The binder in this study covered a varied patch on a bacterial DUF669 domain-containing protein: a loop and helix offering small hydrophobic footholds, strands bearing charged side chains, and neighbouring loops with backbone groups free to hydrogen bond.

Target sequence: MAYLNNFDANTVDPAQSFEALPAGKYIAAITESEMKPTKNNNGHYLQLTLDVLDGQYKGRKVWARLNLDNPNAQAVQIARGELSAICRAVGVMQPRDSVELHNLPLCIKVTCKKRGDTGEITNEIKGYEKKEAAFAAAPSVPAPQATNNTPPWQR

Starting minibinder, 87 residues: DDDYEKVLEKARKYIEENPSNYELFKKIYEKAKEEGDKKLYAGLANILVPFAKEMGDLYQEYNDIIIENDYNKKYLERGLKLFEELR

A model of the two together, with the target as the first chain:
Amino acid sequence: MAYLNNFDANTVDPAQSFEALPAGKYIAAITESEMKPTKNNNGHYLQLTLDVLDGQYKGRKVWARLNLDNPNAQAVQIARGELSAICRAVGVMQPRDSVELHNLPLCIKVTCKKRGDTGEITNEIKGYEKKEAAFAAAPSVPAPQATNNTPPWQR
Amino acid sequence: DDDYEKVLEKARKYIEENPSNYELFKKIYEKAKEEGDKKLYAGLANILVPFAKEMGDLYQEYNDIIIENDYNKKYLERGLKLFEELR
């Protein structure tokens, strides 16, 4: 038995879950980035938060982790290719800091994948292109509206 | 570490010589996950990740695993040895 100290469910919005974004192309921008150490502290990865900027899913978030410093050189090559695609998509070819990539619109190609470990349907970014490749609805300034701001690997 | 890279390069060569070998590595990975053998499936994730995008496979899952368990030569070697026994 536990005391709830006058809890009133009418005054608290219930927790909600999000479905993954439908597969397709979206106009998005990087809004957050952080270089984080790998668990064993033998490398680092760049975590990116991307916000969808317009359309039906405006304000939704998608995440990517770029494994830029890792003992697995083959994995690093893949991550460097993704960073290069991002740089070309936003027109910043020699960023000295990941913040230089923030808030610059680009087109992302998103797919749905079922995680083998959880069964959860999540999104994966398959590609990064200049925003003109999307030919989407009229642009608008996004407002954050997601109730889940945690990447799938941190849930 | 050059020895870690040599093990990865040997696994890479198997897949490049015969792309169906990717699927055998993946089956070993899936079995290890079912059994909860984290060290083995993390080693296999290191082998699978460079090919996963071109195979249309779970790249982000493997990449996440190597971020969380990304340096383990011993378990990489264990995965490669098991592949060689099964092929």

All structures and binding outcomes here were predicted by a model, and none was measured in an experiment.

At the start, the binder's first and third helices met the target between P71 and E82. Its fourth helix reached across the strands, where binder D64 formed salt bridges with target R65 and R115. Each candidate was made from the current lead, the best design up to that point.

## Candidate 1: Y4→K/K33→R/D70→R

The swaps Y4→K/K33→R/D70→R gave a far poorer predicted binder. Binder Y4 had rested against target P71 and N72, K33 had met target D117, and D70 had grazed target N40. The variant could not be placed reliably, and no single swap could be blamed.

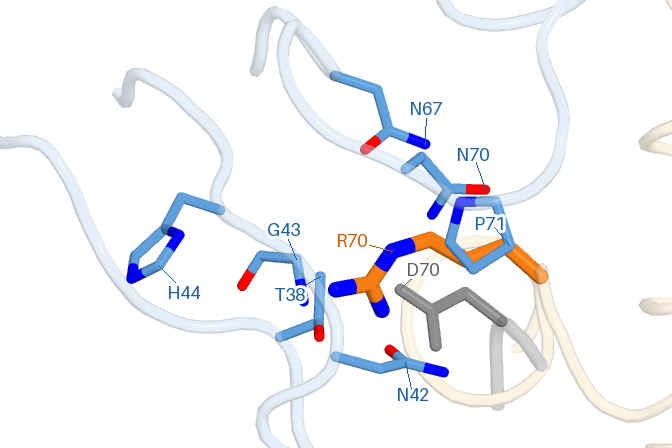
D70→R overlaid on the earlier pose near target T38, N67 and P71, with the old side chain gray, the new one orange and target residues blue. Only one of the repeated predictions is pictured each time, with dashes for its possible hydrogen bonds; a bond that most other predictions lack is treated as absent in the text.

## Candidate 2: Y4→F/L58→G/E68→D

Together, Y4→F/L58→G/E68→D were predicted to boost binding, and this became the current lead. Binder F4 still lay against target P71 and N72, and the shorter D68 kept the salt bridge to target R65. G58 gave up most of leucine's contact with target K113, while neighbouring Y59 gained a backbone hydrogen bond to target E124. Glycine may have helped the loop settle, but the swaps were not tested separately.

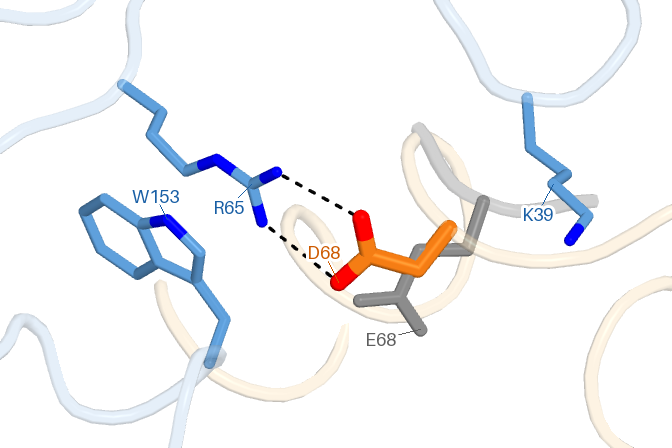
E68→D with target K39, R65 and W153.

## Candidate 3: Y59→S

With Y59→S, the design was less likely to bind, by the model. Tyrosine had leaned on target I78, whereas serine only brushed I78 and E82. Binder E61 gained a salt bridge to target K113, but binder K53 lost its bridge to E82. Serine was probably too small to cover the hydrophobic isoleucine.

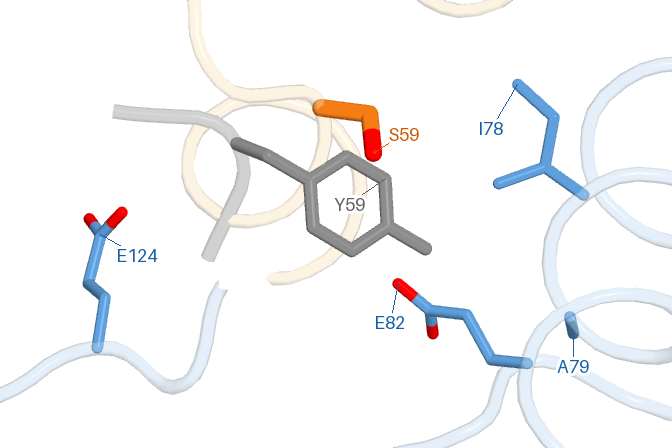
Y59→S beside target I78, E82 and E124.

## Candidate 4: G56→Y

G56→Y was predicted to diminish binding sharply. The glycine, in the loop before the binder's fourth helix, had made a backbone hydrogen bond to target K113. With tyrosine, no dependable arrangement of the complex emerged, perhaps because the turn could not accommodate a side chain.

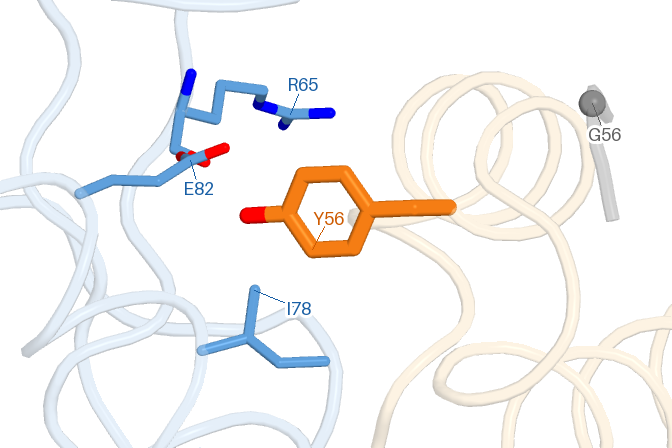
G56→Y overlaid on the earlier pose, with target R65, I78 and E82.

## Candidate 5: Q60→F

Swapping Q60→F in the fourth helix made binding far less likely, by the model. Glutamine had sat against target E124 and formed a backbone hydrogen bond with it. A nonpolar ring may suit that acidic neighbour badly, though the variant's placement was too uncertain to tell.

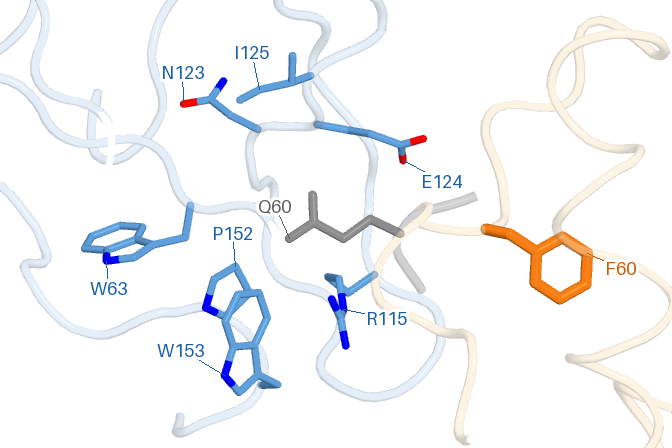
Q60→F overlaid on the earlier pose, near target W63, R115 and E124.

## Candidate 6: P50→M/Y59→K/Y71→N

The combination P50→M/Y59→K/Y71→N was a much poorer predicted binder. In the current lead, P50 touched target Q74, Y59 covered target I78, and Y71 made a backbone hydrogen bond to target N40. The swaps altered separate parts of the interface at once, leaving no trustworthy structure in which to disentangle them.

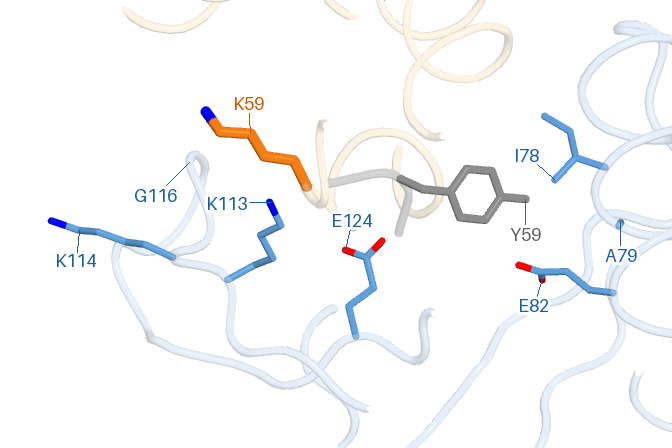
Y59→K overlaid on the earlier pose, with target I78, E82, K113 and E124.

## Candidate 7: N63→T

N63→T was predicted to diminish binding. From the fourth helix, asparagine had hydrogen bonded to both target N67 and the backbone of target R65. Threonine scarcely reached either, suggesting that the site needed the amide's length and its ability to both donate and accept hydrogen bonds.

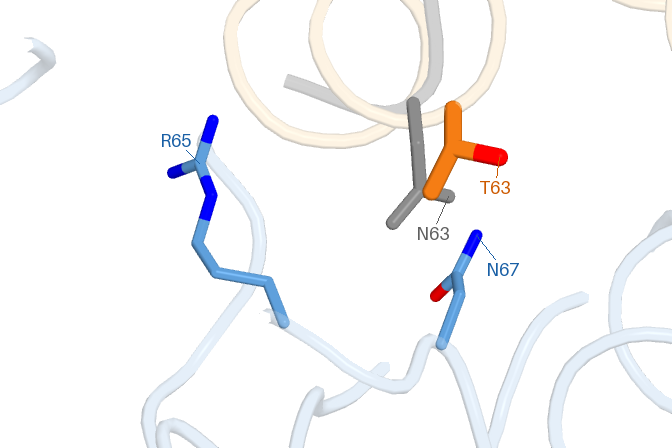
N63→T facing target R65 and N67.

## Candidate 8: K33→E

Reversing a charge in the second helix with K33→E left predicted binding about the same, and the current lead stayed. The residue's contact moved from target D117 to G116, while binder K53 and D64 lost salt bridges to target E82 and R115, respectively. A positive charge at position 33 seemed dispensable.

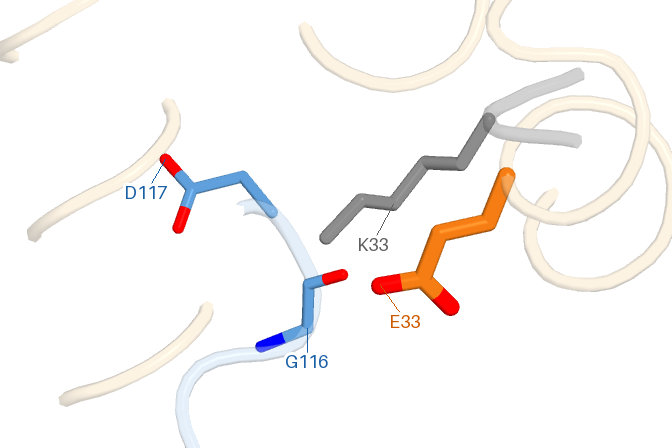
K33→E next to target G116 and D117.

## Candidate 9: G56→I

The G56→I variant was far less likely to bind, by the model. Where glycine's backbone had bonded to target K113, isoleucine yielded no credible docking. Its branched side chain restricts backbone angles, so it may have prevented the turn that glycine allowed.

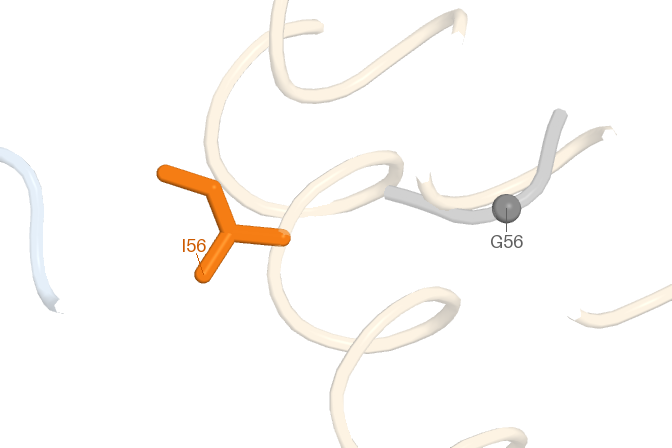
G56→I overlaid on the earlier pose, with no target residue close enough to draw.

## Candidate 10: K33→Q

K33→Q produced a better predicted binder, which took over as the current lead. Glutamine lay against target G116 instead of D117, and contacts appeared elsewhere: binder K53 with target I78, D64 with target R115, and I65 with target D117. Glutamate had also reached G116 without benefit, so the gain may have come from a neutral residue letting the wider interface close up.

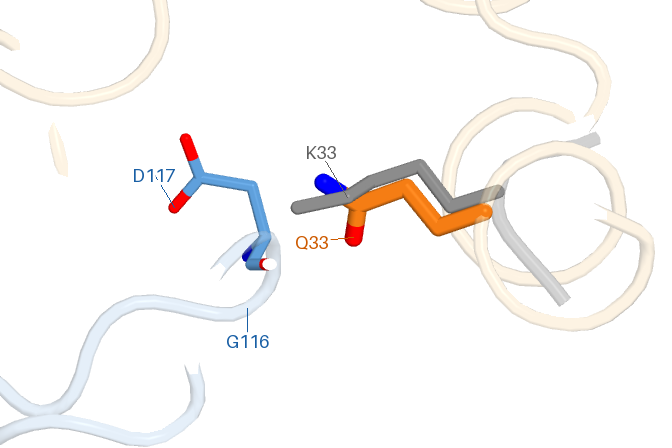
K33→Q alongside target G116 and D117.

## Candidate 11: E61→N

After E61→N, binding was less likely, by the model. This fourth-helix glutamate had nestled against target R115 and D117 and hydrogen bonded to the backbone of G116, despite sharing D117's negative charge. Asparagine met target K113 instead. Both lost reach and lost charge could have contributed.

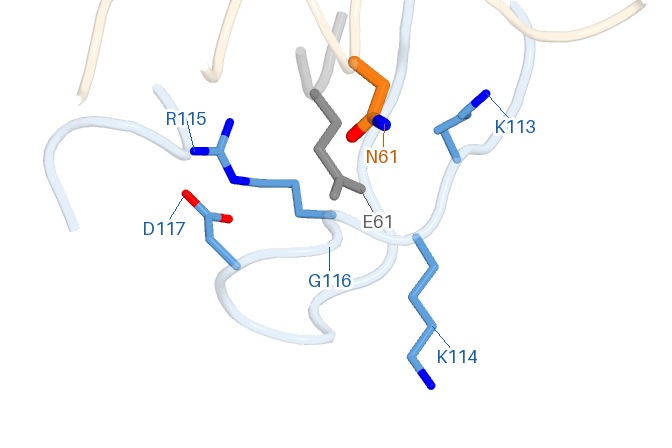
E61→N beside the target stretch from K113 to D117.

## Candidate 12: G56→A

G56→A was predicted to diminish binding greatly. Glycine by now only skimmed target K113, and alanine only skimmed target K126, yet the binder shifted. Its L8 and N46 lost contacts with target N72, and its I67 lost a backbone hydrogen bond to target K39. With methyl, branched and aromatic side chains all costly, the likeliest explanation was a loop shape that depended on glycine.

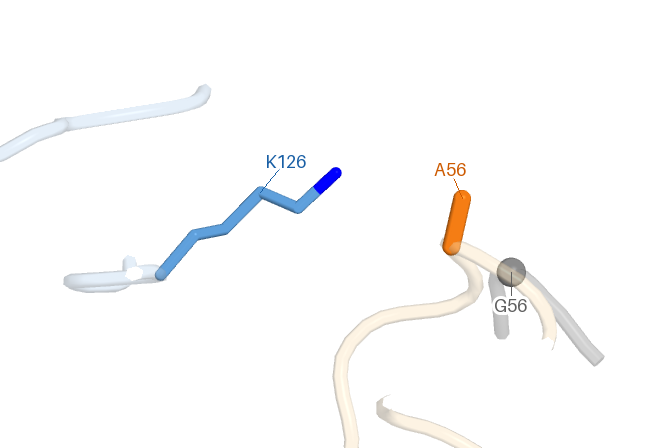
G56→A near target K126.

## Candidate 13: K53→Y

In the third helix, K53→Y was predicted to boost binding, giving a new current lead. Lysine had touched target I78 and formed a salt bridge with E82. Tyrosine lay against both and hydrogen bonded to E82, its ring and hydroxyl plausibly suiting this half hydrophobic, half acidic spot. Binder V49 also gained contact with target A75 and binder G56 a backbone hydrogen bond to target K126, although Q33 drew away from target G116.

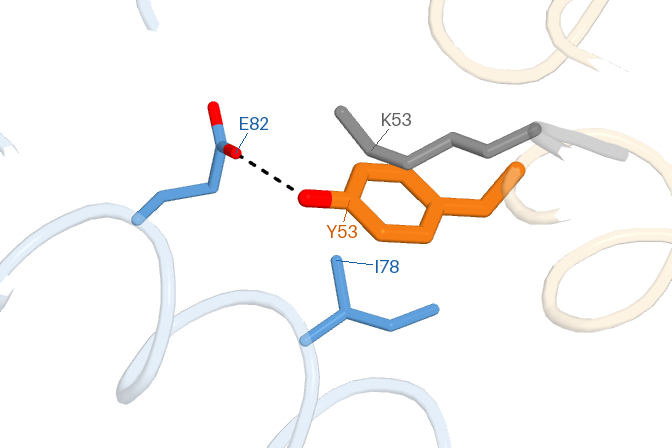
K53→Y with target I78 and E82.

## Candidate 14: Q33→N

Shortening the amide with Q33→N made a poorer predicted binder. Glutamine had been only marginally in touch with target G116 and D117, while asparagine hydrogen bonded to the G116 backbone. However, binder V49 lost target A75, Y53 stopped resting on target E82, and D57 lost a salt bridge to target K113. The new bond may have come at the expense of the broader fit.

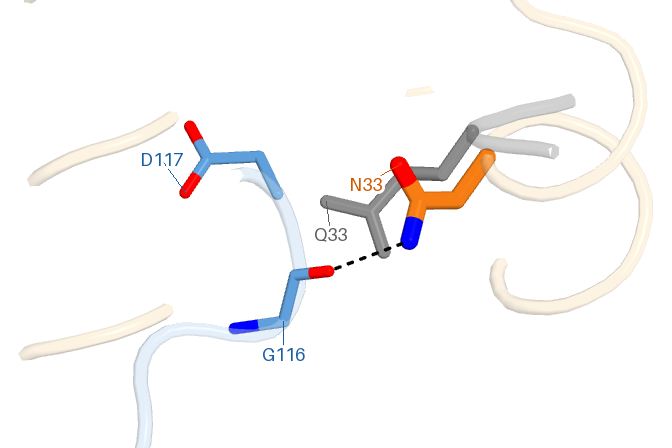
Q33→N near target G116 and D117.

## Candidate 15: E5→W

E5→W left the design much less likely to bind, by the model. Glutamate in the first helix had hydrogen bonded to the backbone of target A73, whereas tryptophan found no lasting contact. Backbone NH groups at the start of a helix often welcome a carboxylate, which may explain the loss.

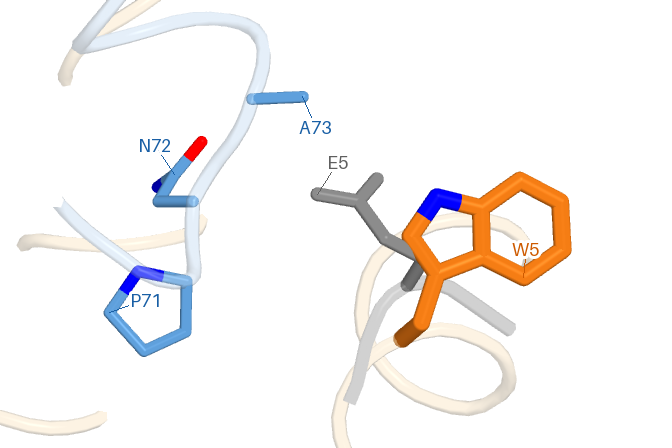
E5→W beside target P71, N72 and A73.

## Candidate 16: E61→K

The charge reversal E61→K was predicted to diminish binding severely. Lysine might have paired with target D117, but it abandoned glutamate's contacts from R115 to D117 and merely grazed target E124. Binder Y53 also lost its hold on target I78 and E82. Repulsion from target R115 may have outweighed any attraction to D117.

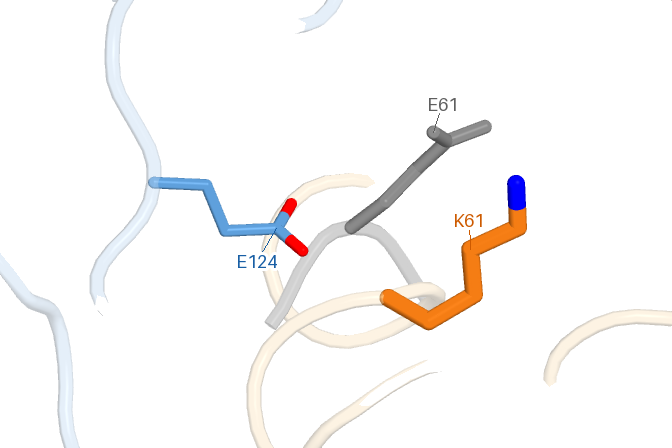
E61→K with target E124, the old binder overlaid on the new pose.

## Candidate 17: E61→Q

E61→Q, which kept the length but removed the charge, gave a far poorer predicted binder. Glutamine made only glancing contacts around target R115 and lacked the hydrogen bond to G116, and binder D64 fitted less closely against R115. Alongside asparagine and lysine, this pointed to the carboxylate itself as the important feature.

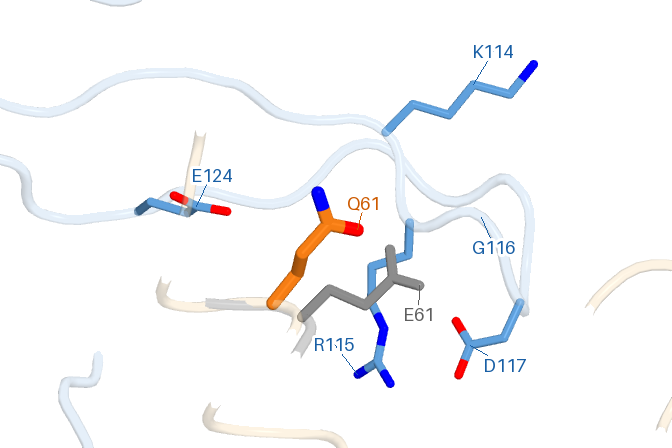
E61→Q among target K114, R115, G116, D117 and E124.

## The resulting design

Candidate 13 was the best overall, carrying Y4→F/K33→Q/K53→Y/L58→G/E68→D. It was a far better predicted binder than the starting design, with a confidently modelled interface.

Final sequence: DDDFEKVLEKARKYIEENPSNYELFKKIYEKAQEEGDKKLYAGLANILVPFAYEMGDGYQEYNDIIIDNDYNKKYLERGLKLFEELR

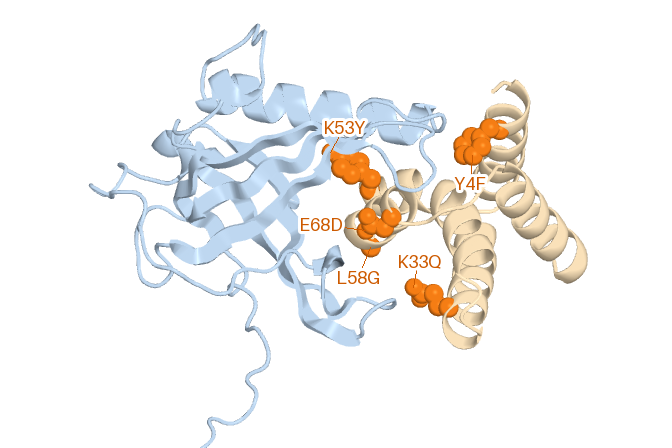
The whole final complex, with the target pale blue, the binder pale orange and side chains that differ from the start as orange spheres.

Along the target's P71 to E82 stretch, the predictions favored aromatic cover paired with polar bonds: binder Y53 and Y59 over target I78, Y53 also bonding to target E82, and binder E5 meeting the backbone of target A73. Binder F4, L8, N46, V49 and P50 completed this side, though none was tested alone.

Across the strands and adjoining loops, they favored an acidic fourth helix. Binder E61 was preferred even beside target D117, and D64 and D68 paired with the target's arginines. The amide of binder N63 bridged target R65 and N67, while binder I67 lay against target Y45. Glycine at binder position 56 and glutamine at 33 seemed to support the overall fit.

The changes to avoid, by these predictions, were adding a side chain at binder position 56, removing the acid at 61, putting bulky aromatics at 5 or 60, and trading Y59 or N63 for a small hydroxyl residue.